The binder covers a mostly polar surface of phosphoribosyl-AMP cyclohydrolase, where strands and loops present arginines, serines, histidines, a threonine, a glutamate and a tryptophan.

Target sequence: MKPNFSKGLLPAVVIEEGTKEVLMLAYMNEEAYEKTLKTKRTWFYSRSRRSLWNKGETSGHVQHVQSLYLDCDQDAIVVFVKQVGPACHTGEKTCFHYKII

The binder is a helical miniprotein of 93 residues, starting as: GLSEDEFDARLRRLMRRLARAVREHPGEVPHEAARVDQKLDAVKEDPEHLPNLVEHVEEMEREARRSPEFRRELRELRRELRRLLREYRRLNR

This is the structural model for those sequences.
């Protein structure tokens, strides 16, 4: 079973192993997905740079992949990780730290 | 102006130069080194974060007091990053 990249990038929701907190959302192309599986580190595709990026490679705030799931239509990805340090570039644990309701 | 590929190549070079400069002067800005790495990761994710990086380099430039060479390198990097930010905005109009 493989992700369906036929229409482009897929959303990848990153969840902290254990706590089940949603850490962030980013996008993968096929190459990023394959690198994520091979290295057990999350890799994403930046639409604005049109390039791959490895989460935390400079800061050390990396994400070690524990498991990865596809949705029923194979067009969305969920990745469970052990997060080193904060997941958000703001320094917060998660990128979803602005509560609306 | 720069093409999108030239922009990305130049951005990667400037990010490497900044990271190296900070590592080579560990006593100058000890509290800022970790923050630089976080901001570099943010720019690797999306160049829309370039203004935050430029602001941080400006802060380091003001705080760097012991090495005139480091301060001059930060000033040069800030100037080059600002030029690159202008190119980013032009390319995304």
């Amino acid at each position: 079973m493989k992700p369906n990249f036929s229409k482009g990038l897929l959303p990848a929701v990153v969840i902290e192993e254990g706590t089940k907190e949603v850490l962030m959302l980013a996008y993968m192309n096929e190459e990023a997905y394959e690198k994520t599986l091979k290295t057990k580190r999350t890799w994403f595709y930046s639409r604005s740079r049109r390039s791959l990026w490895n989460k935390g490679e400079t800061s050390g705030h990396v994400q070690h992949v524990q498991s990865l799931y596809l949705d029923c239509d194979q067009d969305a990805i969920v990745v469970f990780v052990k997060q080193v340090g904060p997941a958000c570039h703001t320094g917060e644990k998660t990128c979803f730290h602005y509560k609306i309701i | 102006g720069l093409s999108e590929d030239e922009f990305d190549a130049r951005l990667r070079r400037l990010m490497r130069r900044l990271a190296r400069a900070v590592r080579e002067h560990p006593g100058e800005v000890p509290h800022e080194a970790a923050r630089v790495d976080q901001k570099l990761d943010a720019v690797k994710e999306d160049p829309e974060h370039l203004p935050n990086l430029v602001e941080h380099v400006e802060e380091m430039e003001r705080e760097a007091r012991r090495s005139p060479e480091f301060r001059r390198e930060l000033r040069e990097l800030r100037r080059e990053l600002r030029r690159l930010l202008r190119e980013y905005r032009r390319l995304n109009r």

All structures and binding outcomes here are computed predictions, not measurements. Each variant is made from and compared with the incumbent, the best design so far.

## Variant 1

Binder K44 forms a salt bridge with target E57 and hydrogen-bonds to target T58, while binder E45 rests against target W53. Do K44->Y and E45->D weaken or strengthen the association?

Result: They weaken it, in the prediction, and are dropped. No reliable bound structure emerges. Losing the salt bridge may contribute, as may shortening the side chain at W53.

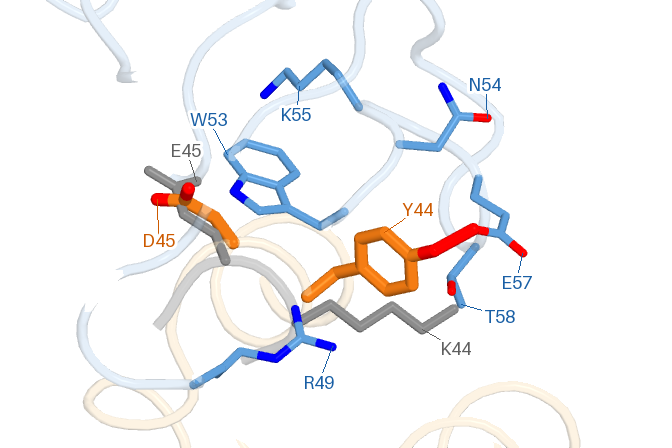
K44->Y and E45->D near target R49, W53, E57 and T58, with old side chains gray, new ones orange and target residues blue. The close-ups each come from a single predicted structure, whose polar contacts are dashed; the text goes by what most predictions agree on, which may be fewer bonds.

## Variant 2

Binder L40, in helix 2, lies against target T58. Is binding impaired by L40->F?

Result: Yes, predicted binding is impaired, so leucine stays. The variant cannot be placed with confidence; a rigid aromatic ring may be too bulky beside T58.

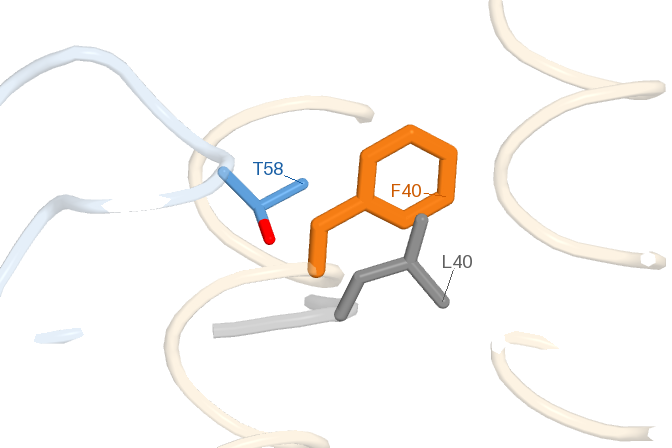
L40->F beside target T58.

## Variant 3

Binder K44 engages target E57 and T58, and binder H49 touches target H89. Do K44->Y and H49->L make a better binder?

Result: No, a worse one is predicted, with an uncertain placement. The missing lysine charge is again a suspect, though neither change is isolated. The start remains the incumbent.

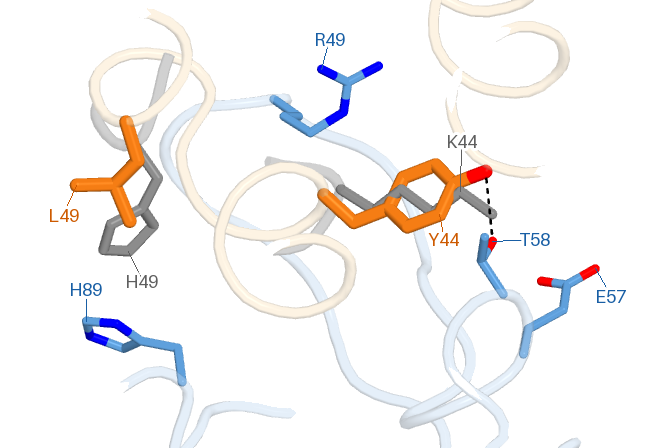
K44->Y and H49->L with target R49, E57, T58 and H89.

## Variant 4

Binder R12 sits near the likewise positive target R49, binder A19 has no steady contact, and binder D37 leans on target T58 and S59. Do R12->Q, A19->D and D37->G sacrifice binding strength?

Result: No, predicted strength improves greatly, and all three carry forward. Binder Q12 only grazes target R49, as D19 does target T58 and G37 target T58 and S59. Relief of charge repulsion, or more room for the target loop, could explain the gain, but no single change can be credited.

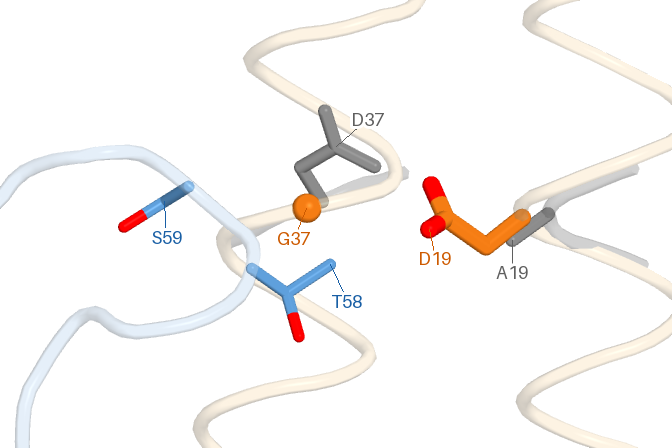
D37->G and A19->D near target T58 and S59.

## Variant 5

Binder D8, in helix 1, makes a salt bridge with target R49, and binder loop residue D46 hydrogen-bonds to target S48. Do D8->Y and D46->N weaken or strengthen the association?

Result: They are predicted to weaken it sharply and are discarded. The binding geometry is unresolved, but removing two negative charges near the target's arginines probably costs attraction.

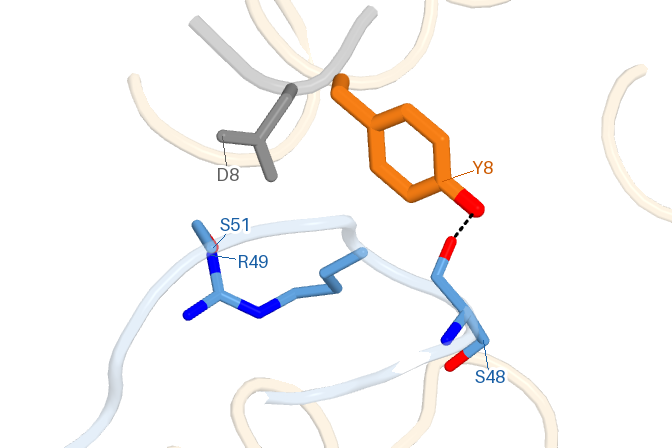
D8->Y near target S48, R49 and S51.

## Variant 6

Binder R23 brushes target T58. Binder D41 hydrogen-bonds to the backbones and side chains of target T58 and S59. Is binding impaired by R23->A and D41->R?

Result: Yes, severely in the prediction, with no dependable pose, so the incumbent stands. A long, positive arginine is unlikely to replace a compact hydrogen-bond acceptor, although R23->A may share the blame.

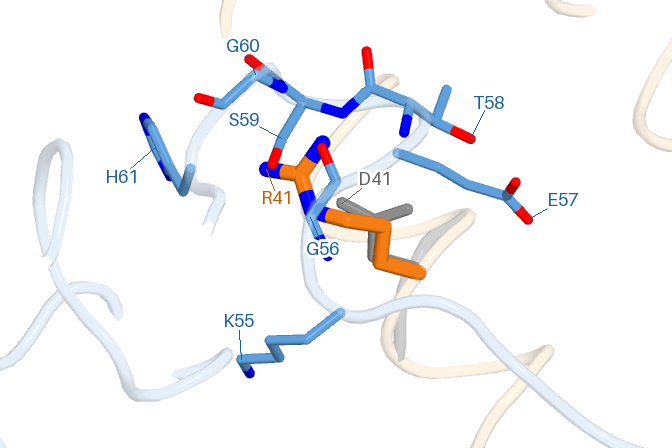
D41->R laid onto the earlier design's pose, beside target residues K55 to H61.

## Variant 7

Binder K44, in helix 2, pairs with target E57 and hydrogen-bonds to target T58 and, through backbone, target R49. Does K44->H make a better binder?

Result: No, the modelled binder is worse, and lysine stays. Histidine keeps both hydrogen bonds but loses the salt bridge, suggesting that lysine's reach and positive charge matter.

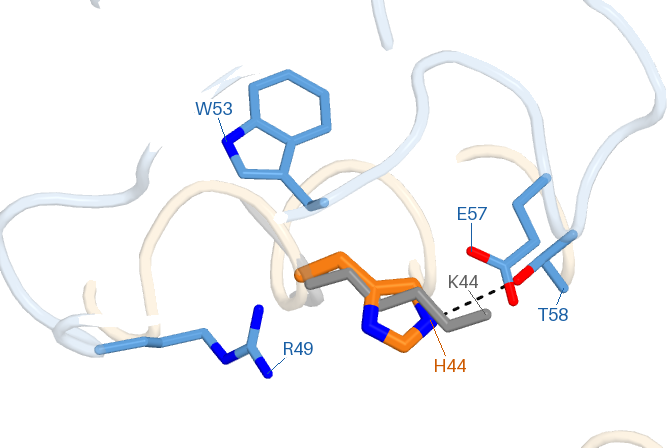
K44->H among target R49, W53, E57 and T58.

## Variant 8

Binder G37 skims target T58 and S59, binder E45 lies on target W53, and binder H49 meets target H89. Do G37->Q, E45->L and H49->Y sacrifice binding strength?

Result: Yes, much predicted strength is lost, and none is kept. Without a trustworthy pose, contacts cannot say which change is responsible.

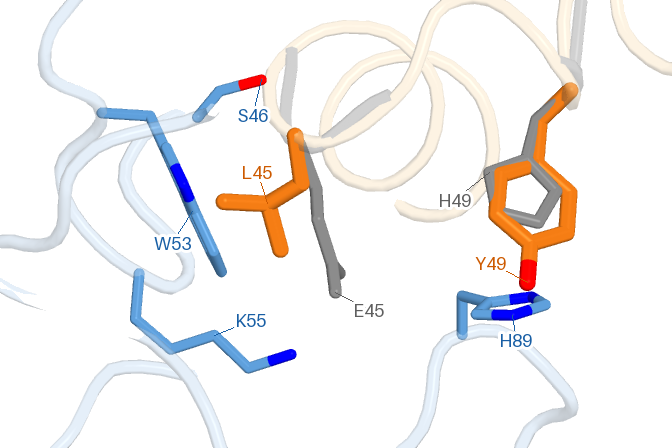
H49->Y and E45->L laid onto the earlier design's pose, with target S46, W53, K55 and H89.

## Variant 9

Binder D8 pairs with target R49, while binder D19 scarcely reaches target T58. Do D8->Y and D19->A weaken or strengthen the association?

Result: They greatly weaken the computed association, so both aspartates stay. The placement is uncertain, but tyrosine cannot form the salt bridge, which plausibly explains part of the loss.

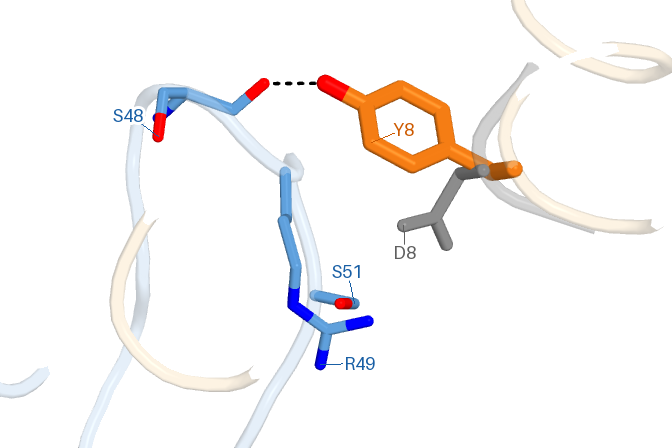
D8->Y beside target S48, R49 and S51.

## Variant 10

Binder E45 contacts target W53 and has a backbone hydrogen bond to target S46. Binder Y88, in helix 4, makes no lasting target contact. Is binding impaired by E45->D and Y88->L?

Result: Yes, predicted binding is badly impaired, with no clear pose, and both are dropped. Aspartate may be too short to sit well on W53, or Y88->L may disturb the binder's own fold.

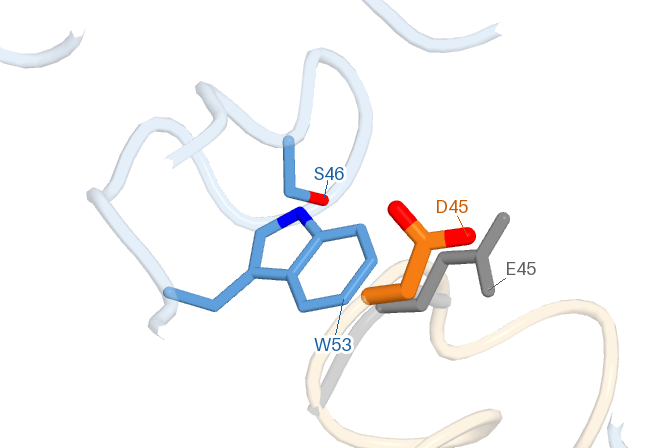
E45->D near target S46 and W53.

## Variant 11

Binder Q12 lightly touches target R49, as binder A34 does target S59. Do Q12->I and A34->E make a better binder?

Result: Yes, a better one is predicted, and it becomes the incumbent. Binder I12 still only grazes the target, whereas E34 rests against target H61 and hydrogen-bonds to it. A carboxylate suits that imidazole, making this the likelier cause, though the changes are not separated.

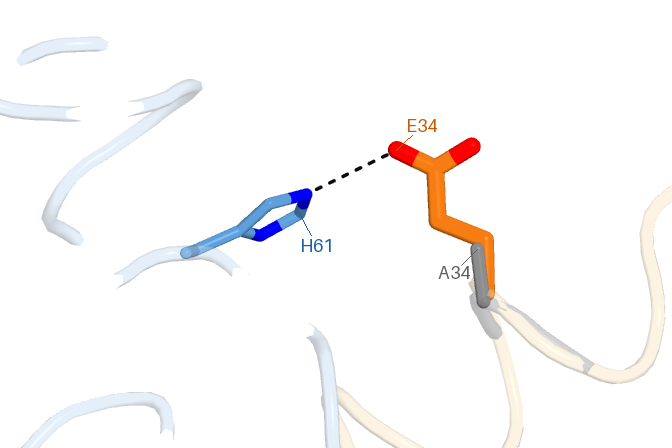
A34->E beside target H61.

## Variant 12

Binder E45 sits at the end of helix 2, against target W53. Does E45->Y sacrifice binding strength?

Result: Yes, expected strength falls steeply, so glutamate stays. No convincing pose is found. An aromatic partner for tryptophan sounds attractive, but this spot may not accommodate a ring.

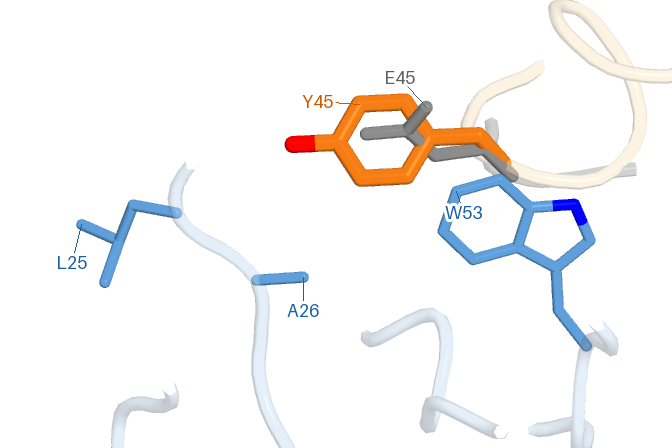
E45->Y with target L25, A26 and W53.

## Variant 13

Binder D8 offers its negative charge to target R49. Does D8->N weaken or strengthen the association?

Result: It weakens the predicted association and is not kept. Asparagine still touches R49 and hydrogen-bonds to its backbone, but the salt bridge is gone. Since size hardly changes, charge appears to be what counts.

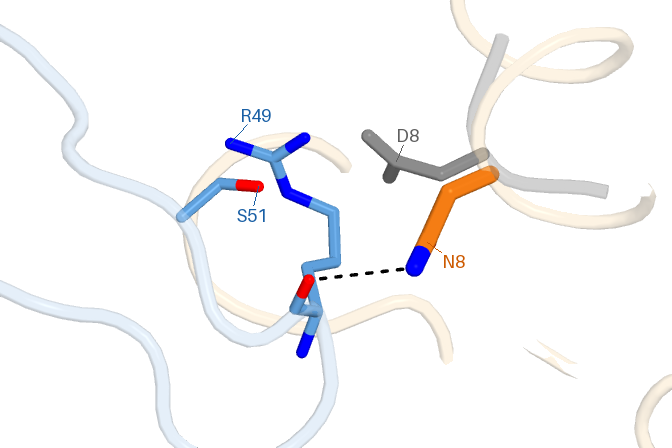
D8->N near target R49 and S51.

## Variant 14

Binder A42, in helix 2, sets its methyl group against target H89. Is binding impaired by A42->L?

Result: Yes, modelled binding is heavily impaired, and alanine stays. Leucine also touches target H89, but binder H49 loses its contact there. The larger side chain probably crowds its neighbour out.

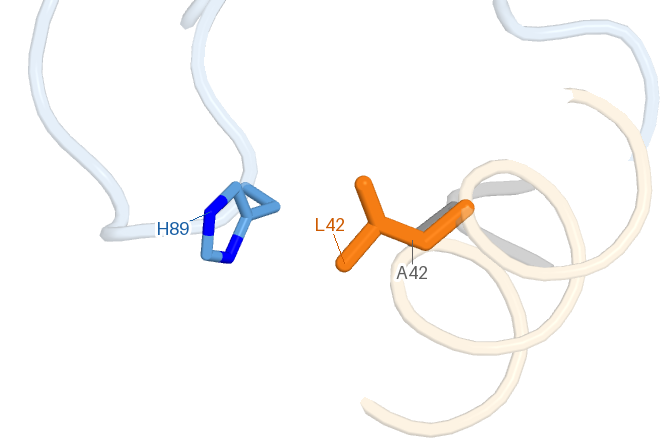
A42->L beside target H89.

## Variant 15

Binder L40 provides a nonpolar surface for target T58. Does L40->I make a better binder?

Result: Yes, it is predicted to, and the change joins the incumbent. Isoleucine keeps the contact, and binder D19 now also settles against T58. Branching nearer the backbone may let the threonine fit more snugly between helices 1 and 2.

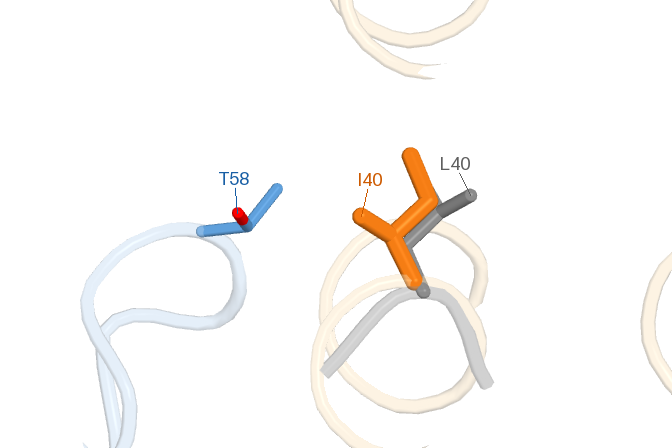
L40->I beside target T58.

## Variant 16

Binder K44 bonds with target E57 and T58, and binder E45 lies on target W53. Do K44->L and E45->D sacrifice binding strength?

Result: Yes, a large loss is predicted, and the incumbent holds. Both new residues touch W53 and keep their backbone hydrogen bonds, but leucine bonds with neither E57 nor T58. Binder D41 also loses its hold on T58, suggesting that these polar contacts support one another.

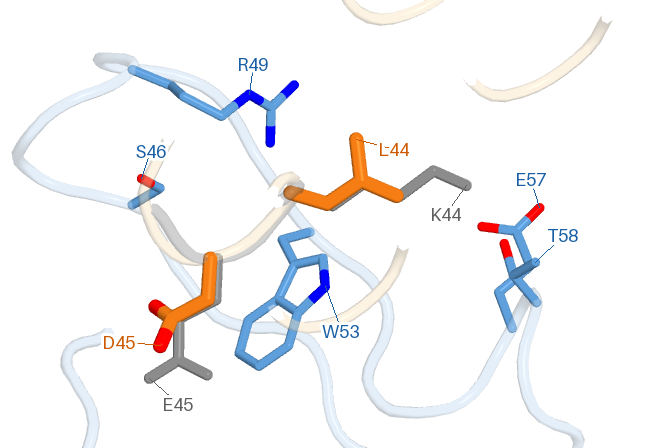
K44->L and E45->D with target S46, R49, W53, E57 and T58.

## Variant 17

Binder D8 pairs with target R49, binder E34 hydrogen-bonds to target H61, and binder H49 touches target H89. Do D8->Y, E34->A and H49->Y weaken or strengthen the association?

Result: They greatly weaken it, as modelled, and are rejected. Binder Y8 lies on target R49 and hydrogen-bonds to the backbone of target S48, which binder P47 now touches. Binder Y49 gains a hydrogen bond to target H89. These additions apparently cannot repay the lost salt bridge and H61 bond.

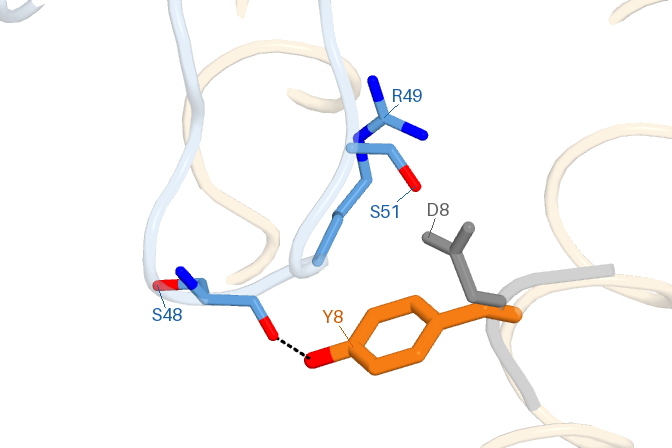
D8->Y with target S48, R49 and S51.

## What the target wants

The best design overall comes from variant 15. It carries R12->I, A19->D, A34->E, D37->G and L40->I, has a confidently modelled interface, and is predicted to bind far better than the start.

Final sequence: GLSEDEFDARLIRLMRRLDRAVREHPGEVPHEAERVGQKIDAVKEDPEHLPNLVEHVEEMEREARRSPEFRRELRELRRELRRLLREYRRLNR

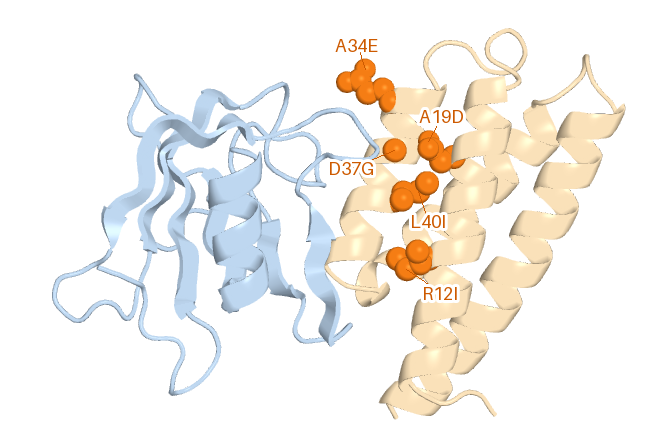
The final complex, with the target pale blue, the binder pale orange and side chains that differ from the start as orange spheres.

The predictions favor acidic residues on helix 1 facing the target's arginines: binder D8 at target R49, and binder E4 and D5, never varied, at target R50. Around target E57, T58 and S59, they favor binder D41 as a hydrogen-bond acceptor, K44 as a long positive partner, and isoleucine over leucine or phenylalanine at 40. They also favor glutamate at binder 45 against target W53, and a small alanine at binder 42 beside target H89.

A neutral binder residue at 12, aspartate at 19, glycine at 37 and a glutamate at 34 reaching target H61 are supported only in combination. The predictions argue against removing the salt-bridging charges at binder 8 and 44, or adding bulk at 40, 42 and 45.